The binder covers a patch of the arsenic resistance N-acetyltransferase ArsN2 from Halobacteria made up of a helix, the loop leading into it, and neighboring strands and turns. A tryptophan and a leucine on the helix offer hydrophobic surface, the loop presents small residues, and arginines line much of the rim.

Target sequence: MRDEPDAERADSDNPTDDGPAVDLVPATGSGVEWVHRLLESADLPVSDLNGPQRDDGPVLSVVRADPGRVGCIGIERYGEHGLLRSAVVRERYRGDGYGRAAVRAVEAEASDAGIESLSLLTTTAADFFAALGCERVERSAIPEPVRGSAEFSDLCPDSAVVMYRPL

The starting design is a minibinder of 79 residues: RNFDGEVLKEFKYKDYDAYVVRDSYGDKMVYVYDKDGNLAHMFEVKELEIVNGKIVKMKLEPFLPTDLDPEEIERHARQ

In silico complex, binder last:
Amino acid sequence: MRDEPDAERADSDNPTDDGPAVDLVPATGSGVEWVHRLLESADLPVSDLNGPQRDDGPVLSVVRADPGRVGCIGIERYGEHGLLRSAVVRERYRGDGYGRAAVRAVEAEASDAGIESLSLLTTTAADFFAALGCERVERSAIPEPVRGSAEFSDLCPDSAVVMYRPL
Amino acid sequence: RNFDGEVLKEFKYKDYDAYVVRDSYGDKMVYVYDKDGNLAHMFEVKELEIVNGKIVKMKLEPFLPTDLDPEEIERHARQ
């Protein structure tokens, strides 16, 4: 049995205790190169990020916290729906709540921007996203514009789990 | 090159061009470009002191695996 500190601390766990504070800083210039190298080191796709700039392409952010740059996270917008992608916490910072904090920060920004849902694909992190309130769904349950994305049509291995959350 | 932030110092090391960059949030990196202009190495700056435009103290950690010796780069940057 492996417990996180909040579970050991109290059964009245408070859902607002998201761990460390993070800021999402949009990647620009050398920040984009930093994010791309991190994604490559995690064996995540970067091929559609090096092509011609698109208005509807992913918005990539550096995840910053007290120790500095702890990871990256991205979102692509399709009308009222978002596709979460490119989420990586650097190995040295895993297990300290930065991933949860980053996802919550993206959810808040997306909701403030009028995005009504998040979809994602994952091969290794389904349990993590389920704990955050994402539901495993069939591909057909994903909004049509998101299903036409490069992530869903070209980049995703067949083994990836499709996850969804209303915002 | 388009850096996210202020270039604090530019220097050469062997055939590389190296840039010490501070972003708007105060994080510092060293970006190292090869002679063809490709980004080849990155280091996090853990300690930095610049006096009269010269680096007098710098401590680097590799951001990703690298065959470059951070301490050798640190010594060269101080020259």

All structures and outcomes here are predictions from a model, and none has been checked by experiment. Each mutant is made from, and compared with, the best design so far, called the parent.

## Mutant 1: Y31S and M42I

Together, Y31S in binder strand 3 and M42I in strand 4 are expected to leave affinity about the same. The tyrosine rests against target S30, whereas the smaller serine finds no lasting partner. Isoleucine keeps methionine's packing with target W34 and R37. Binder D4 also loses its hydrogen bond to target T28. Neither edit is kept.

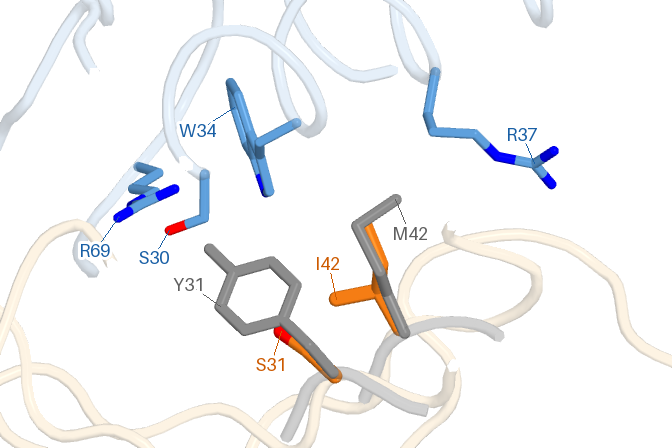
Y31S and M42I near target S30, W34, R37 and R69, with old side chains gray, new ones orange and target residues blue. The close-ups each come from a single predicted structure, whose polar contacts are dashed; the discussion ignores those that don't recur across predictions.

## Mutant 2: D4P and D23T

Little change in affinity is expected from D4P, in the binder's N-terminal loop, combined with D23T in strand 2. Proline gives up hydrogen bonds to target T28 and S30, and threonine loses the salt bridge to target R69. New hydrogen bonds from binder Y25 to the target backbone at P26 and T28 may compensate. The parent stays.

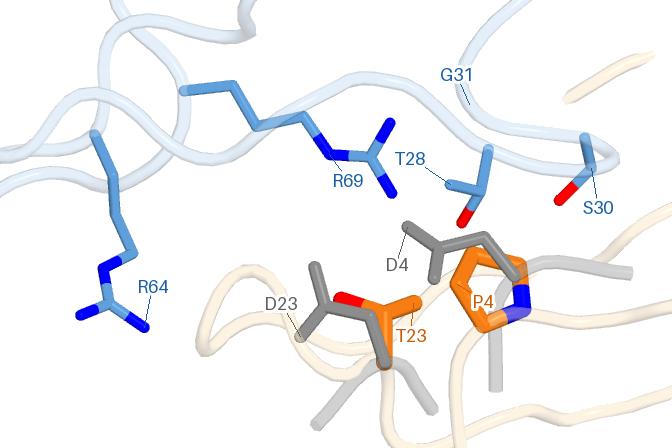
D4P and D23T with target T28, S30, G31, R64 and R69.

## Mutant 3: F63L

F63L, in a binder loop, is expected to reduce affinity and is dropped. Phenylalanine lies against target W34, L38 and R90, while leucine reaches only W34. Binder M29 also loses contact with that tryptophan. Hydrophobic character alone seems insufficient without the breadth of the ring.

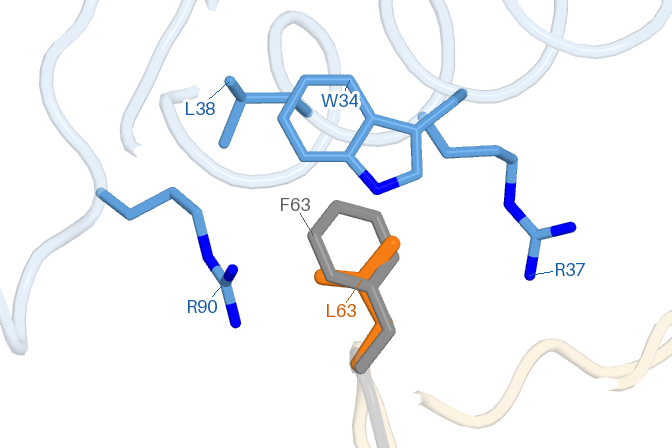
F63L beside target W34, R37, L38 and R90.

## Mutant 4: D4V

Reduced affinity is expected for the loop edit D4V, so it is set aside. Aspartate hydrogen-bonds to target T28 and, through its backbone, to S30. Valine merely leans on target G29, probably a poor exchange for those polar contacts.

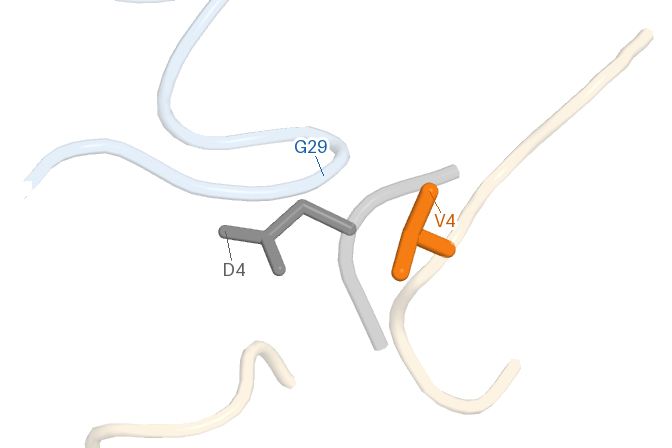
D4V near target G29, with the old binder laid onto the new pose.

## Mutant 5: F63N

The loop edit F63N is expected to reduce affinity and is not kept. Asparagine touches target W34 and hydrogen-bonds to it, but abandons target L38 and R90, and binder M29 again parts from W34. As with leucine, the likely cost is lost coverage of this patch.

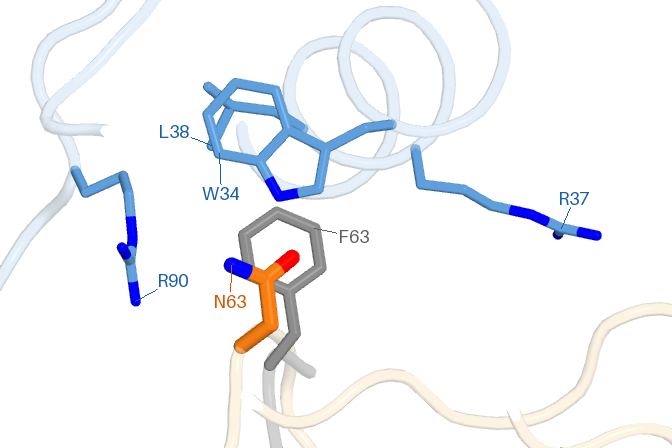
F63N beside target W34, R37, L38 and R90.

## Mutant 6: E44Q

With E44Q in strand 4, expected affinity is reduced, and the parent stands. Glutamate's salt bridge to target R90 gives way to hydrogen bonds with R90 and the backbone of target P67. Although binder E61 picks up a salt bridge to R90, the charge at position 44 appears worth more than these replacements.

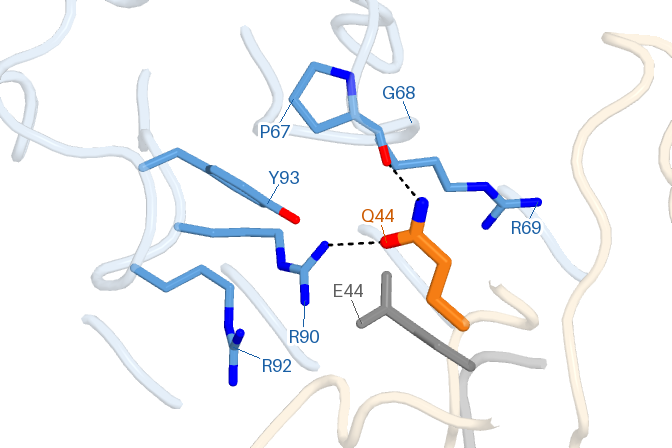
E44Q among target P67, R69, R90 and R92.

## Mutant 7: K46E

Reversing a charge in strand 4 with K46E is expected to make little difference to affinity. Lysine only grazes target Y93, and glutamate makes no stable contact despite the arginines nearby. Binder E61 loses its salt bridge to target R92. The edit is left behind.

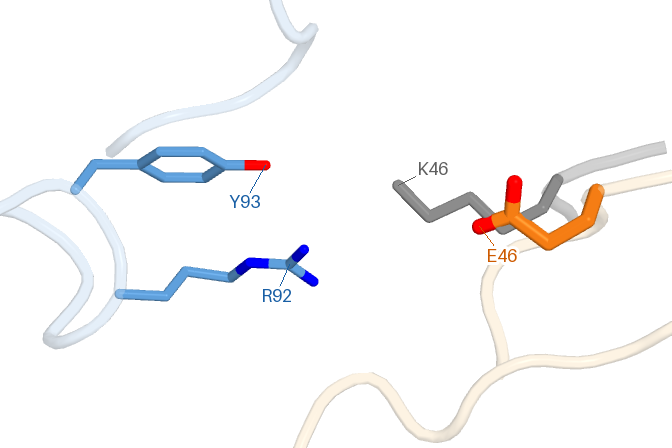
K46E near target R92 and Y93.

## Mutant 8: D23Q

Affinity is expected to hold steady with D23Q in binder strand 2, which is not adopted. The salt bridge to target R69 disappears, leaving glutamine in faint contact with target S30 and R69. This suggests, as does mutant 2, that the bridge is dispensable in this parent.

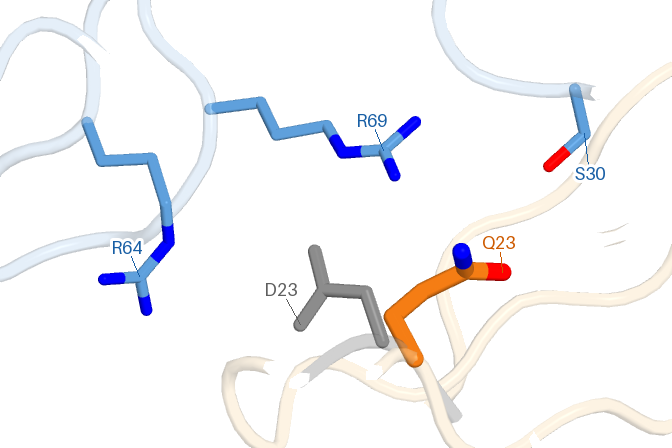
D23Q with target S30, R64 and R69.

## Mutant 9: Y25K

Y25K, in the loop between strands 2 and 3, is expected to enhance affinity, and this mutant becomes the parent. Lysine retains tyrosine's contact with target V25, and adds packing and a backbone hydrogen bond with target R64. Since lysine and arginine are both positive, fit is a likelier cause than charge. Meanwhile, binder D4 trades its hydrogen bond to target T28 for bonds to S30 and the G31 backbone.

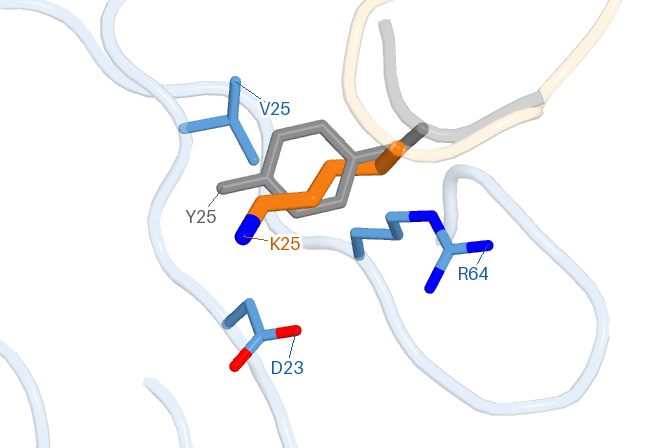
Y25K beside target D23, V25 and R64.

## Mutant 10: F3A

F3A, in the N-terminal loop, is expected to reduce affinity greatly and is discarded. The mutant cannot be placed reliably on the target. Phenylalanine only brushes target G29 and S30 in the parent, so its contacts do not explain the loss; perhaps the ring supports the loop's shape.

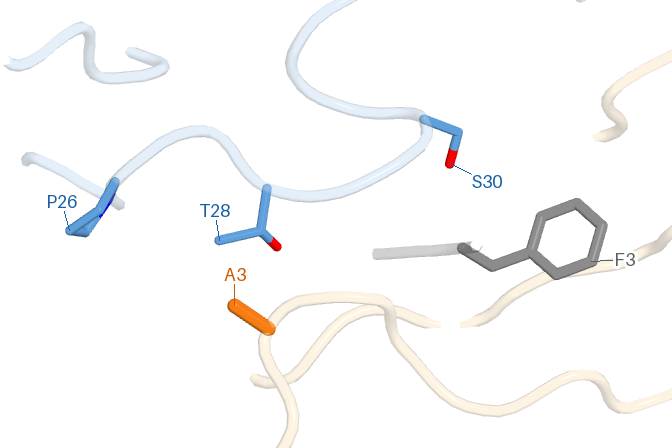
F3A laid onto the parent's pose, near target P26, T28 and S30.

## Mutant 11: D4Q

No appreciable change in affinity is expected from D4Q. In this parent, aspartate hydrogen-bonds to target S30 and G31 and pairs with target R69; glutamine just skims G29 and S30. The binder shifts, letting its D23 bond to S30 and its D27 form a salt bridge with R69, which may offset the loss. The parent is retained.

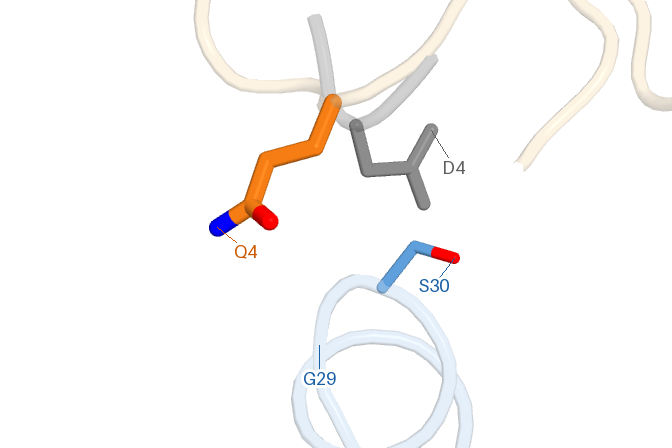
D4Q near target G29 and S30, with the old binder laid onto the new pose.

## Mutant 12: D15N

The loop edit D15N leaves expected affinity essentially unchanged and is not carried forward. Neither side chain has a persistent contact with the target, consistent with a position outside the interface.

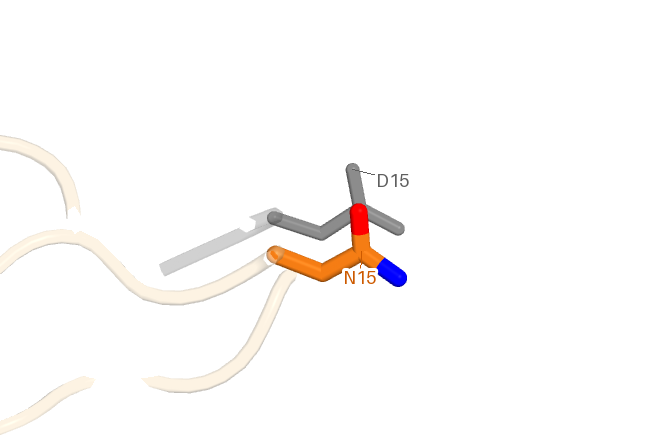
D15N, with no target residue close enough to draw.

## Mutant 13: K46R

Enhanced affinity is expected from K46R in strand 4, which joins Y25K in the parent. Lysine lightly touches target P67 and Y93, whereas arginine sits close to target R92. Like charges would ordinarily repel, so the contacts leave this gain unexplained.

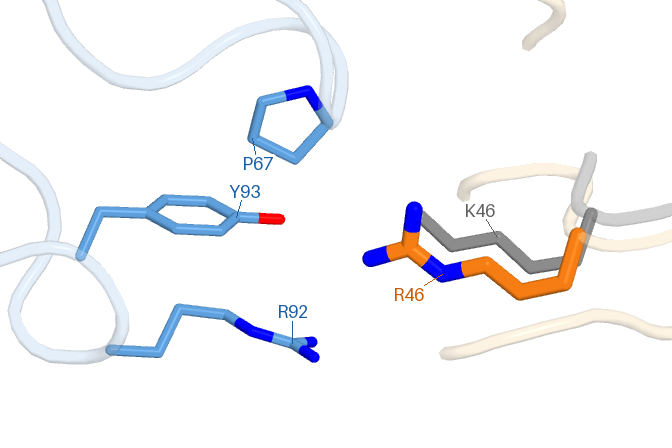
K46R with target P67, R92 and Y93.

## Mutant 14: D4N

D4N is expected to reduce affinity sharply and is rejected. Asparagine resembles aspartate in shape but lacks its charge. It settles against target T28 and hydrogen-bonds there, losing the salt bridge to target R69 and the bonds to S30 and G31. Losing that network may be costly unless other contacts compensate, as they seem to with D4Q.

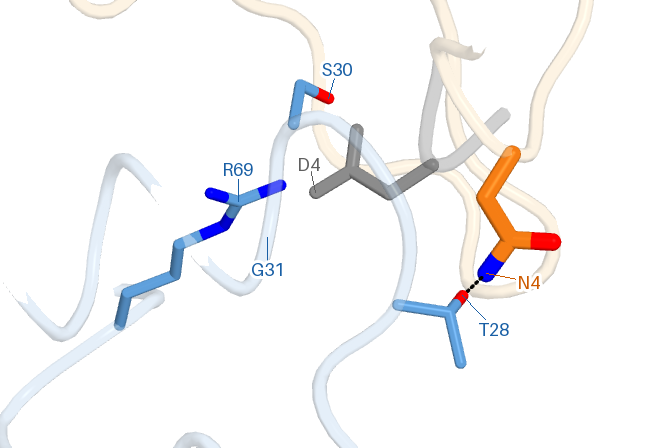
D4N among target T28, S30, G31 and R69.

## Mutant 15: L64D

The loop edit L64D is expected to reduce affinity, so leucine stays. Its packing against target R37 is replaced by a salt bridge. Arginine has a hydrocarbon stem as well as a charged tip, and covering it may be worth more here than an ion pair that competes with water.

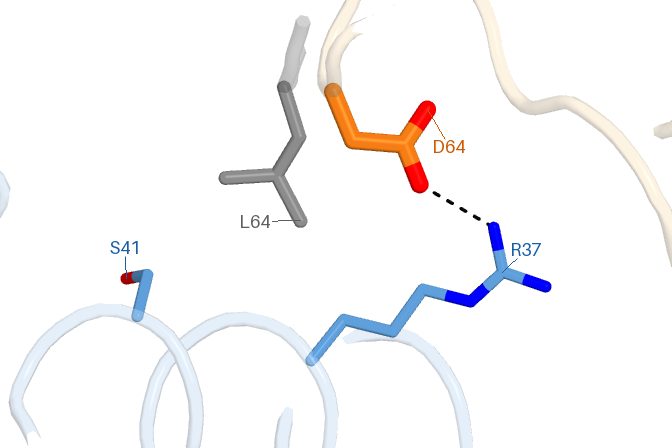
L64D beside target R37 and S41.

## Mutant 16: D4K

A large reduction in affinity is expected for D4K, and the parent is unchanged. No dependable bound arrangement emerges, so lysine's contacts are unknown. A long, positive side chain plausibly suits neither aspartate's place by target S30 and G31 nor its former partner, target R69.

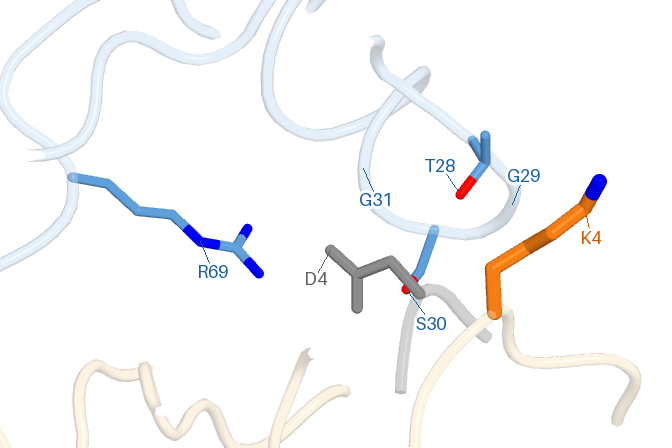
D4K laid onto the parent's pose, near target T28, S30, G31 and R69.

## Mutant 17: L39I and H76N

L39I in a binder loop and H76N in its helix are together expected to enhance affinity, and both are kept. Isoleucine preserves leucine's packing with target E33 and backbone hydrogen bond to target R37, and also reaches S30. Binder M42 gains contact with E33. Position 76 has no stable target contact before or after, but the edits are never tried separately, so neither can take the credit.

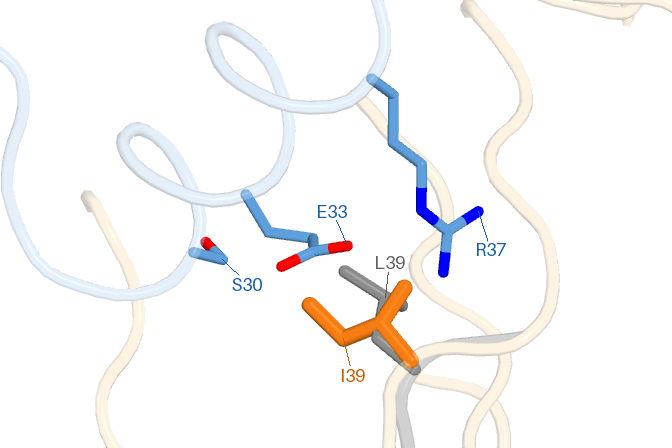
L39I with target S30, E33 and R37.

## What the target wants

The best design overall carries Y25K, L39I, K46R and H76N, which together are expected to enhance affinity greatly over the start.

Final sequence: RNFDGEVLKEFKYKDYDAYVVRDSKGDKMVYVYDKDGNIAHMFEVRELEIVNGKIVKMKLEPFLPTDLDPEEIERNARQ

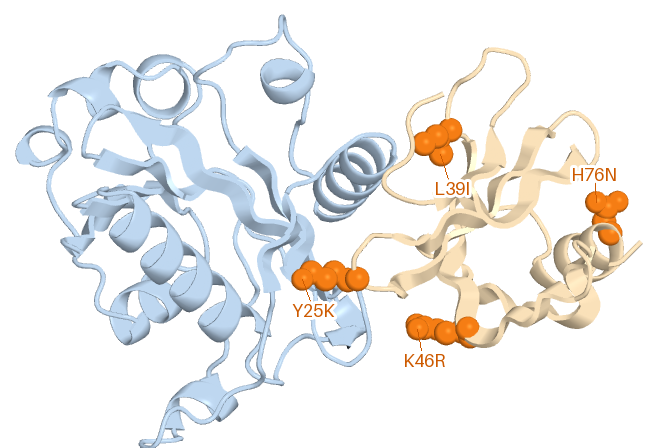
The final complex, with the target pale blue, the binder pale orange and side chains that differ from the start as orange spheres.

The predictions favor broad hydrophobic cover on the target helix: binder F63 across target W34 and L38, binder L64 against target R37, and binder I39 and M42 alongside target E33. At the target loop around S30, they favor aspartate at binder position 4, which also reaches target R69, with phenylalanine retained at position 3. On the rim, they favor glutamate at binder position 44 for target R90, lysine at 25 against target V25 and R64, and, for unclear reasons, arginine at 46.

The binder substitutions predicted to be costly are alanine at 3; valine, asparagine or lysine at 4; glutamine at 44; leucine or asparagine at 63; and aspartate at 64. Although this surface is rich in arginine, the predictions favor keeping particular acidic residues and preserving packing over simply adding negative charge.